Student: How does a binder grip a surface that sets long, positively charged side chains beside exposed hydrophobic ones? That is the problem on this bacterial addiction module toxin of the HicA family.

The target sequence is: MGRVGPLSSKEIELILTSKGFSLARQKGSHRVFRNNNGNIVVVPQSKSIPPGTIASIIRQSNLPRSLFESPQP

The starting minibinder, our first parent, is: SELERELRKARGYATLNKLARAMFAFEDAAKRKGKLTPEVERIVDQAYDKAIKLLHQIDNDDTPQADAERTANEAIALLEQLRSLVNN

Co-folded model of the target and the binder:
């Protein structure tokens, strides 16, 4: 089972856009993404987003956790 | 219990999903009809603020139910304003 994070906000945003999300709003230091199913995802702008925050993003996006995991070495 | 907390979160996300779908539909309709005036843009931005606030309240186990309900009702009122401005 892979570990979640850390990931950069750019990496997270790439995953989101590959799965049908687009940028809806920019609110200070974070960006708000939306899809066509009514999901809203708030992504803080950071080079390293901690696993707890990535867990929230997974819940918000309703995307599979595996998209945010790295394989164990 | 953990199950009760997860059910409450699921209900919250279902409510947020319905509000967000309506908000996205009005925003998109305003763009299509050329009605994205400064007033409409302000109300859309306020609606996004309420949706984001509700999202954070759902994720916070300590948020009182009444606070989340109040935020949802505020979002509904903004959506009613959007409906009037965009459909008329």
């Amino acid at each position: 089972m892979g570990r979640v994070g850390p990931l950069s906000s750019k990496e997270i945003e790439l995953i989101l856009t590959s799965k049908g999300f687009s940028l809806a709003r920019q609110k200070g230091s974070h960006r708000v993404f939306r899809n066509n199913n009514g999901n809203i995802v708030v992504v803080p702008q950071s080079k390293s987003i901690p696993p707890g925050t990535i867990a929230s993003i997974i819940r918000q996006s309703n995307l599979p956790r595996s998209l945010f995991e790295s394989p164990q070495p | 219990s953990e199950l009760e907390r997860e059910l409450r979160k699921a209900r919250g996300y279902a409510t947020l999903n319905k509000l967000a779908r309506a908000m996205f539909a009005f925003e998109d309709a305003a763009k299509r009809k050329g009605k994205l005036t400064p007033e409409v843009e302000r109300i859309v931005d306020q609606a996004y603020d309420k949706a984001i606030k509700l999202l954070h309240q759902i994720d916070n186990d300590d948020t009182p139910q009444a606070d989340a309900e109040r935020t949802a009702n505020e979002a509904i009122a903004l959506l009613e304003q959007l409906r009037s401005l965009v459909n008329n």

Tutor: It starts with two helices against the site, offering acids to the target's Arg25, Lys27, Arg34 and Arg59, and nonpolar groups to its Val32, Ile40 and Val42. All the structures and binding effects here are computed predictions, with no laboratory measurement behind them.

Student: Does D49E/L55N bind better or worse than the parent?

Tutor: Worse; predicted binding drops. Glu49 keeps the salt bridge to target Lys27. Asn55 still lies against target Gln60 and adds a hydrogen bond, which may not repay burying a polar amide in place of leucine.

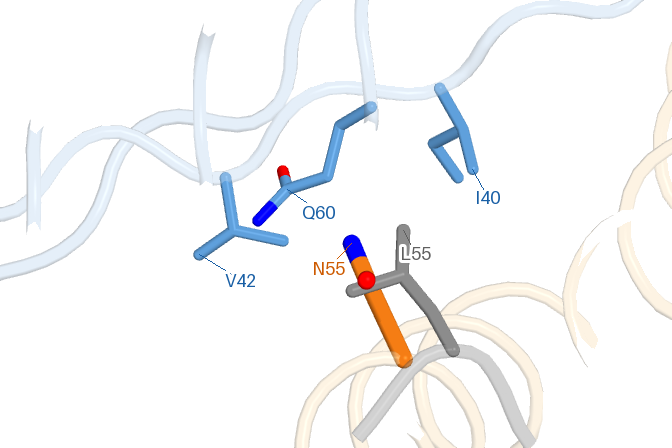
L55N near target Ile40, Val42 and Gln60, with the old side chain gray, the new one orange and target residues blue. Each close-up shows one of several predicted models, with close polar atoms joined by dashes; the text follows the consensus of the predictions, so the two can differ.

Student: Does F24K/D28E/Y48V/A51V make a better or a worse binder?

Tutor: A worse one, in the prediction. Val51 gains packing on target Ile40, but Lys24 loses the phenylalanine's contact there and brings positive charge beside target Arg34. Glu28 drops the salt bridge to that arginine, while Val48 trades target Ala24 for Lys27. The blame could be shared.

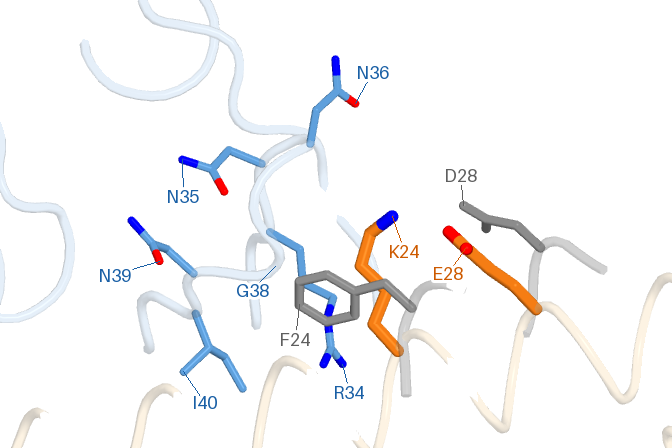
F24K and D28E near target Arg34, Gly38 and Ile40.

Student: Is E27L/D59K predicted to improve on the parent?

Tutor: No, it is a large step backward, with no reliable docking. Glu27 pairs with target Arg25 and Arg34 in the parent, and Asp59 with target Arg59. Neutralizing one acid and reversing the other probably suits this positive surface poorly.

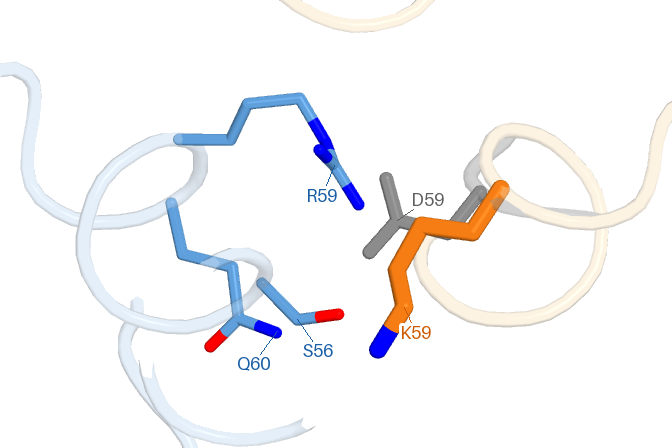
D59K overlaid on the parent's pose, near target Ser56, Arg59 and Gln60.

Student: Would Y13W/N17D/M23Y/D45N bind better or worse?

Tutor: Far worse, by prediction, and its placement is too uncertain to read contacts. The swaps remove Asp45's charge, which pairs with target Arg25 and Lys27, and the Asn17 amide, which hydrogen-bonds to target Asn37's backbone. They also add bulk near target Gln60 and Ile40. Any of these could matter.

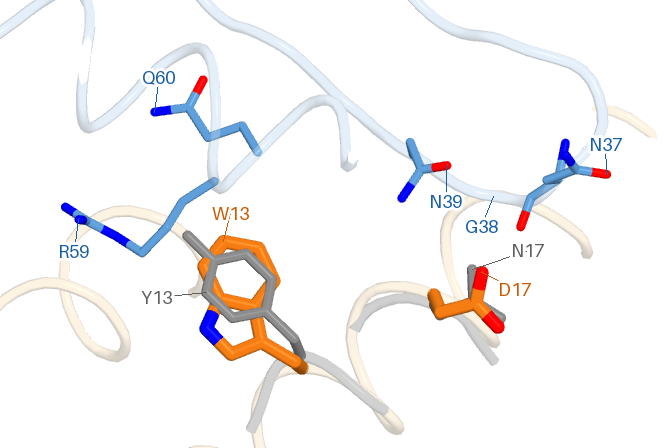
N17D and Y13W overlaid on the parent's pose, near target Asn37, Gly38 and Gln60.

Student: Is A20D/R21A/D45W/Y48F a better or a worse binder?

Tutor: A much worse one, as modelled, again without a trustworthy pose. Asp20 would put charge against target Ile40, Ala21 cannot make arginine's bond to target Asn37, and Trp45 cannot form salt bridges. Phe48's effect is hidden among these.

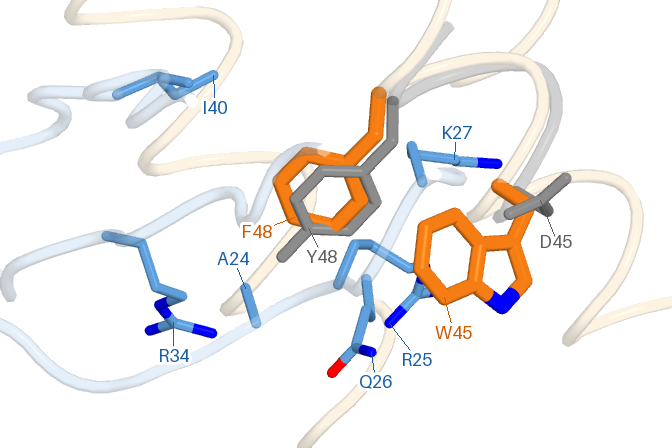
D45W and Y48F overlaid on the parent's pose, near target Ala24, Arg25 and Lys27.

Student: Is E2R/A20L/R21Q/E41A an improvement?

Tutor: Yes, a predicted improvement, and it becomes the parent. The pose shifts. Leu20 offers target Ile40 a larger hydrophobic partner, and Gln21 packs there too, hydrogen-bonding to the backbone of target Gly38 instead of Asn37. Binder Tyr13 gains a hydrogen bond to target Ser56. Positions 2 and 41 make no lasting contact, so I suspect the other swaps, though neither is isolated.

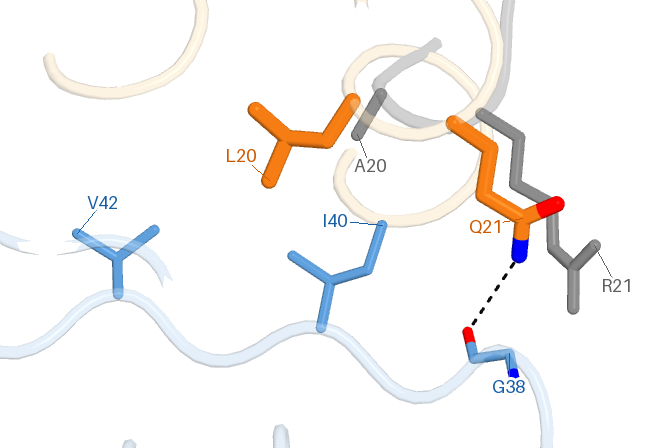
R21Q and A20L near target Gly38, Ile40 and Val42, with the old binder overlaid on the new pose.

Student: Does Y13F/Q21M/D49E/L55I bind better or worse than this parent?

Tutor: Far worse; expected binding falls sharply. Phe13 loses target Ser56, and Met21 keeps its packing but cannot hydrogen-bond to target Gly38. Glu49 lets go of target Lys27, and Ile55 of target Gln60. Each swap looks mild, but the losses may add up.

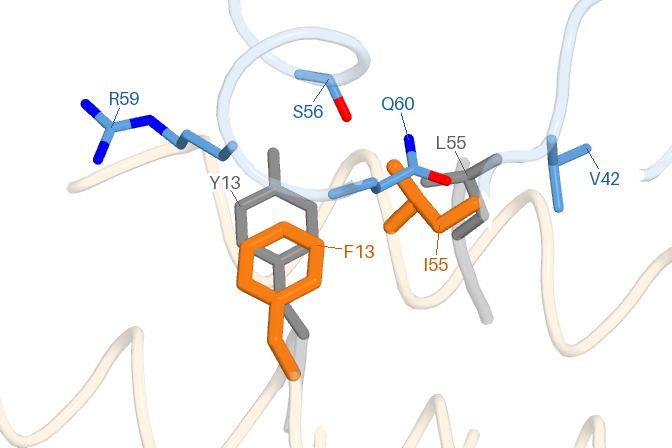
Y13F and L55I near target Val42, Ser56, Arg59 and Gln60.

Student: Does L16I/L20Y/I52M/D59S give a better or a worse binder?

Tutor: A far worse one in the model, despite extra packing. Tyr20 spreads across target Val32, Ile40 and Val42, and Met52 reaches Val42 too. But Ile16 leaves target Gln60, Ser59 only grazes target Ser56, and binder Asn17 loses its bond to target Gly38. Perhaps the ring crowds the helix away.

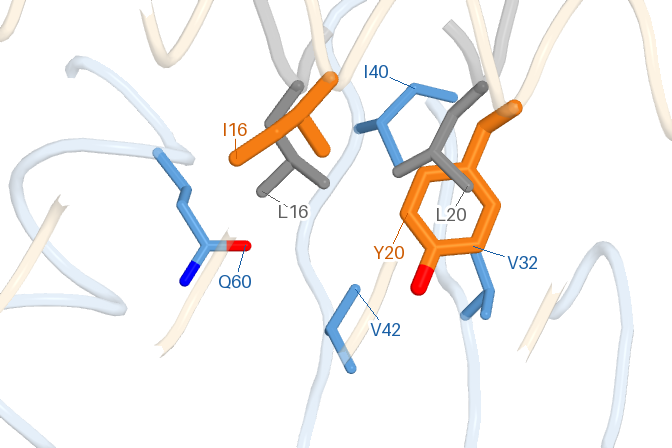
L20Y and L16I near target Val32, Ile40, Val42 and Gln60.

Student: Does E6D/Y13F/E27D/Y48F improve on the parent?

Tutor: No, it is predicted to be roughly equal, so the parent stays. The shorter acids at 6 and 27 lose their salt bridges to target Arg59 and Arg25. Phe13 keeps its packing without the hydrogen bond, and Phe48 adds contact with target Lys27. Either the losses are cheap or the new packing offsets them.

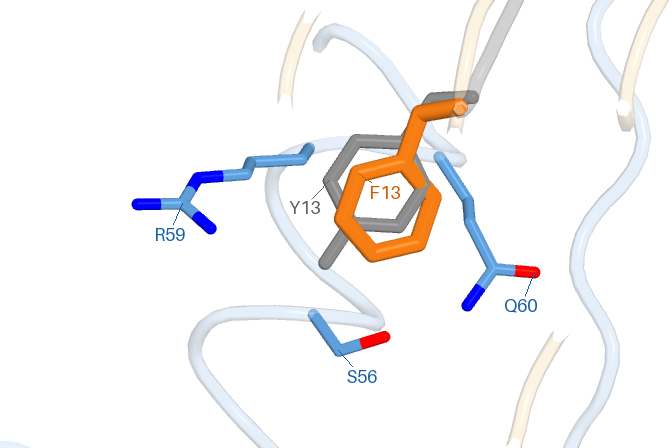
Y13F near target Ser56, Arg59 and Gln60.

Student: Will Y13F/L20F/F24Y/V44I bind better or worse?

Tutor: Much worse, computationally. Phe20 reaches target Val42, but Tyr24 loses the target's Arg25, Val32 and Ile40, and Phe13 leaves target Ser56. Ile44, like valine, just brushes target Arg25. A ring at 20 and an extra hydroxyl at 24 may fit this hydrophobic patch badly.

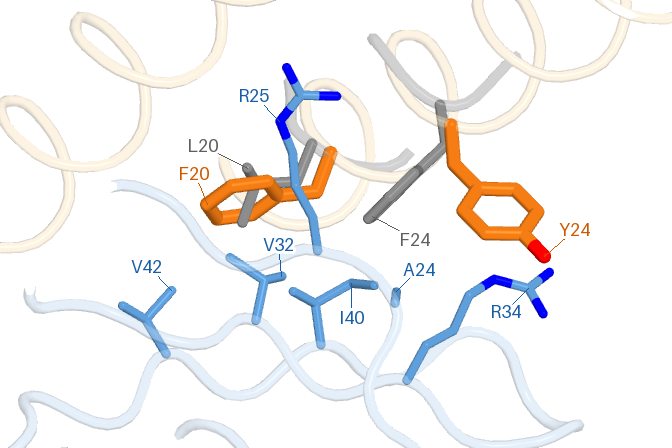
F24Y and L20F near target Arg25, Val32, Arg34 and Ile40.

Student: Does V44I/Y48F make it a better or a worse binder?

Tutor: A better binder, as predicted, and both swaps carry forward. Ile44 still only skims target Arg25, and Phe48 rests on that arginine as tyrosine does, while binder Ile52 gains packing on target Lys27. Dropping the hydroxyl may make the ring cheaper to bury, but the contacts explain little.

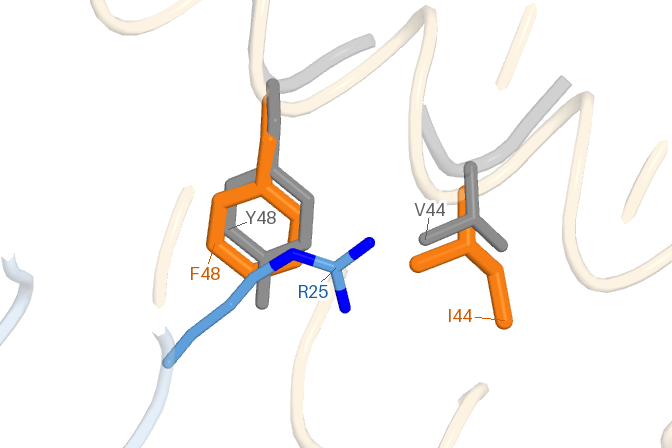
Y48F and V44I beside target Arg25.

Student: Is L16I/D45A an improvement on the new parent?

Tutor: No, a large predicted step backward. Ala45 gives up the salt bridges to target Arg25 and Lys27, and binder Ile52 slips off that lysine. Ile16 loses only a faint contact with target Gln60, so the missing acid is the likelier cause, although L16I also appears in an earlier poor mutant.

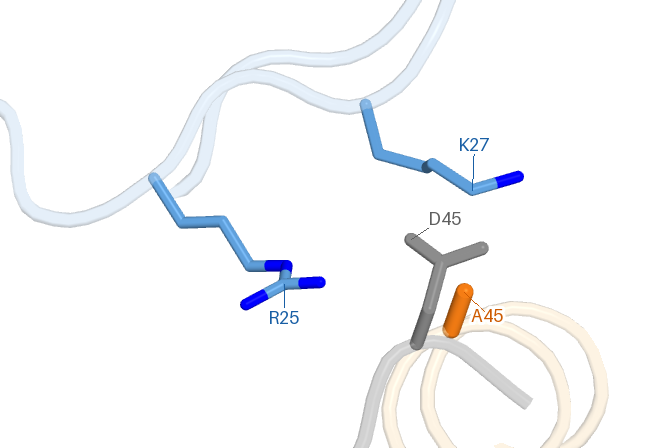
D45A beside target Arg25 and Lys27.

Student: Does D59N/E74Q bind better or worse?

Tutor: Neither; predicted binding is about the same, and the parent stays. Asn59 preserves the hydrogen bond to target Ser56, so the charge seems dispensable in this pose. Position 74, on the third helix, stays out of the interface.

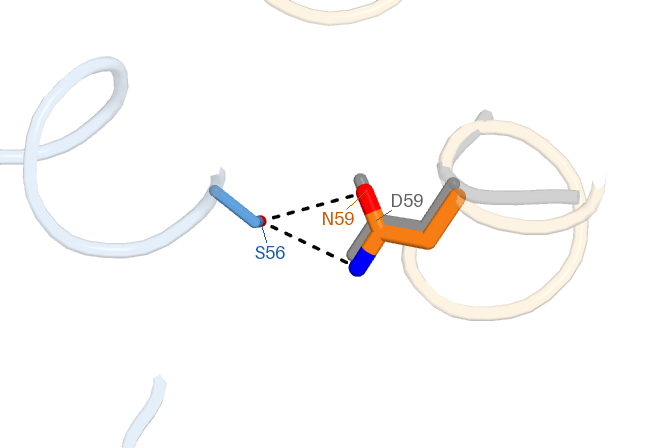
D59N beside target Ser56.

Student: Is N17G/F24V/D28E/F48I a better or a worse binder?

Tutor: A far worse one, by prediction. Of the broad target patch under the phenylalanine, Val24 retains only Ala24. Gly17 loses the bond to target Gly38 and may loosen the helix. Glu28 gains a salt bridge to target Arg34 and Ile48 reaches target Lys27, apparently without compensating.

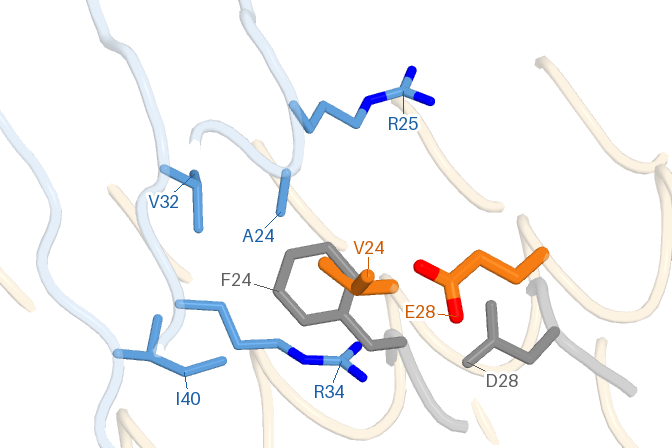
F24V and D28E near target Ala24, Val32, Arg34 and Ile40.

Student: Would D28N/I52V be an improvement?

Tutor: No, the model makes it a step backward. The shorter Val52 keeps target His30 but loses Lys27, and binder His56 loses its hydrogen bond to that histidine. Asn28 gives up only a marginal contact with target Arg34, so reduced reach at 52 seems the likelier cause.

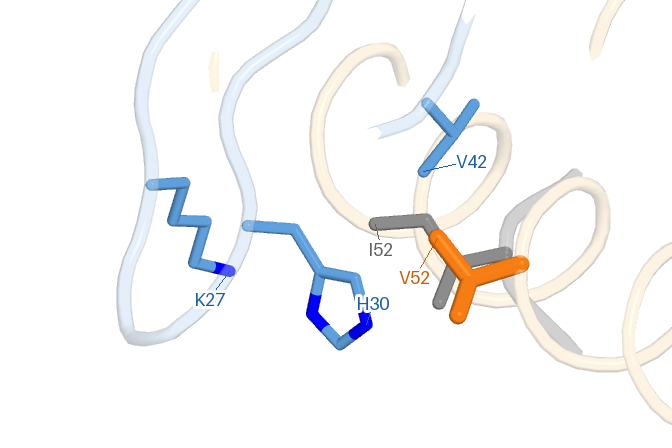
I52V near target Lys27, His30 and Val42.

Student: Does E6I/Y13R/E27A/L55F bind better or worse?

Tutor: Far worse; modelled binding drops steeply. Ile6 and Ala27 forfeit the salt bridges to target Arg59 and Arg25. Arg13 still bonds to target Ser56, but packs less widely and sets like charge against target Arg59. Phe55 trades target Gln60 for Pro44 and Thr53. The shift toward positive charge plausibly hurts.

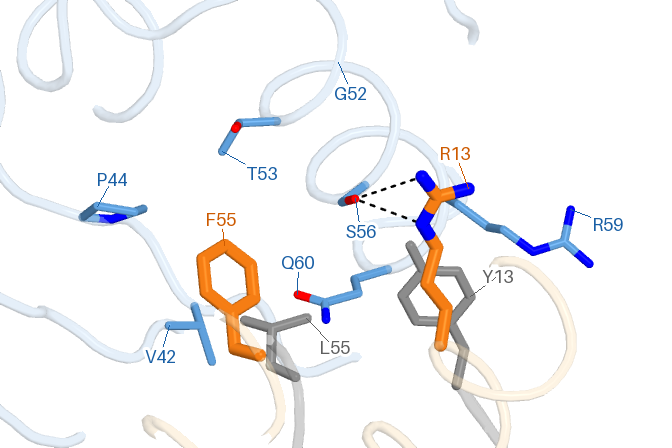
L55F and Y13R near target Val42, Pro44, Ser56, Arg59 and Gln60.

Student: Does I44V/E74Q make a better or a worse binder?

Tutor: Neither; it stays comparable in the prediction and is not kept. Val44 brushes target Arg25 as isoleucine does, and Gln74 makes no steady contact. Since E74Q also appears in another neutral mutant, this suggests that Y48F supplies most of the gain from V44I/Y48F.

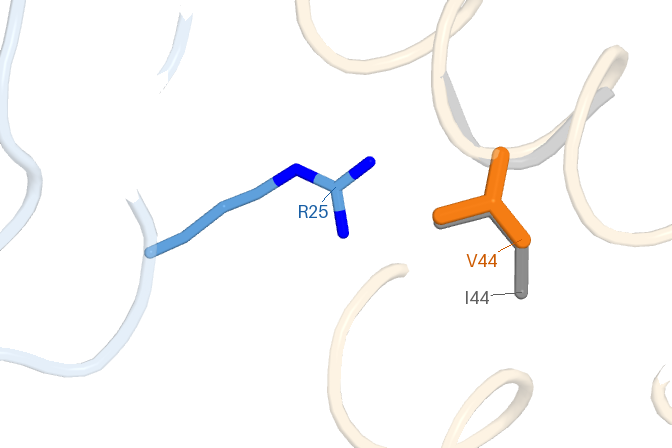
I44V beside target Arg25.

Student: Which design is best overall?

Tutor: The one carrying E2R/A20L/R21Q/E41A/V44I/Y48F, which has a confidently modelled interface and is predicted to bind better than the start.

Its sequence is: SRLERELRKARGYATLNKLLQAMFAFEDAAKRKGKLTPEVARIIDQAFDKAIKLLHQIDNDDTPQADAERTANEAIALLEQLRSLVNN

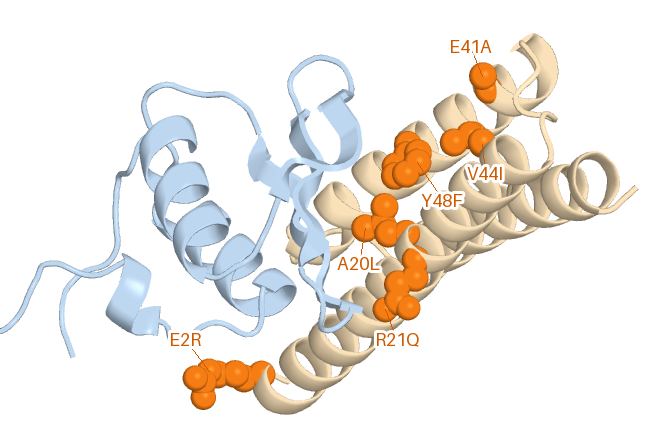
The final complex, with the target pale blue, the binder pale orange and side chains that differ from the start as orange spheres.

Student: What does this target want from a binder?

Tutor: The predictions favor a fitted hydrophobic center with acids around it. On the binder's first helix, Leu20 meets target Ile40, Phe24 covers the patch around target Val32, and the amides of Asn17 and Gln21 bond to target Gly38's backbone. Tyr13 lies across the target's Ser56, Arg59 and Gln60, where its ring seems more important than its hydroxyl.

On the second helix, they favor Asp45 and Asp49 facing the target's Arg25 and Lys27 region, with Phe48 and Ile52 packing alongside and Leu55 on target Val42. Position 59 accepts either aspartate or asparagine for its hydrogen bond, and 44 either valine or isoleucine.

They disfavor removing the acid at 45, adding positive charge beside the target's arginines, putting rings or charge at 20, replacing Phe24 and shortening Ile52. Those warnings are inferences from combined swaps, but added contacts alone repeatedly fail to improve predicted binding.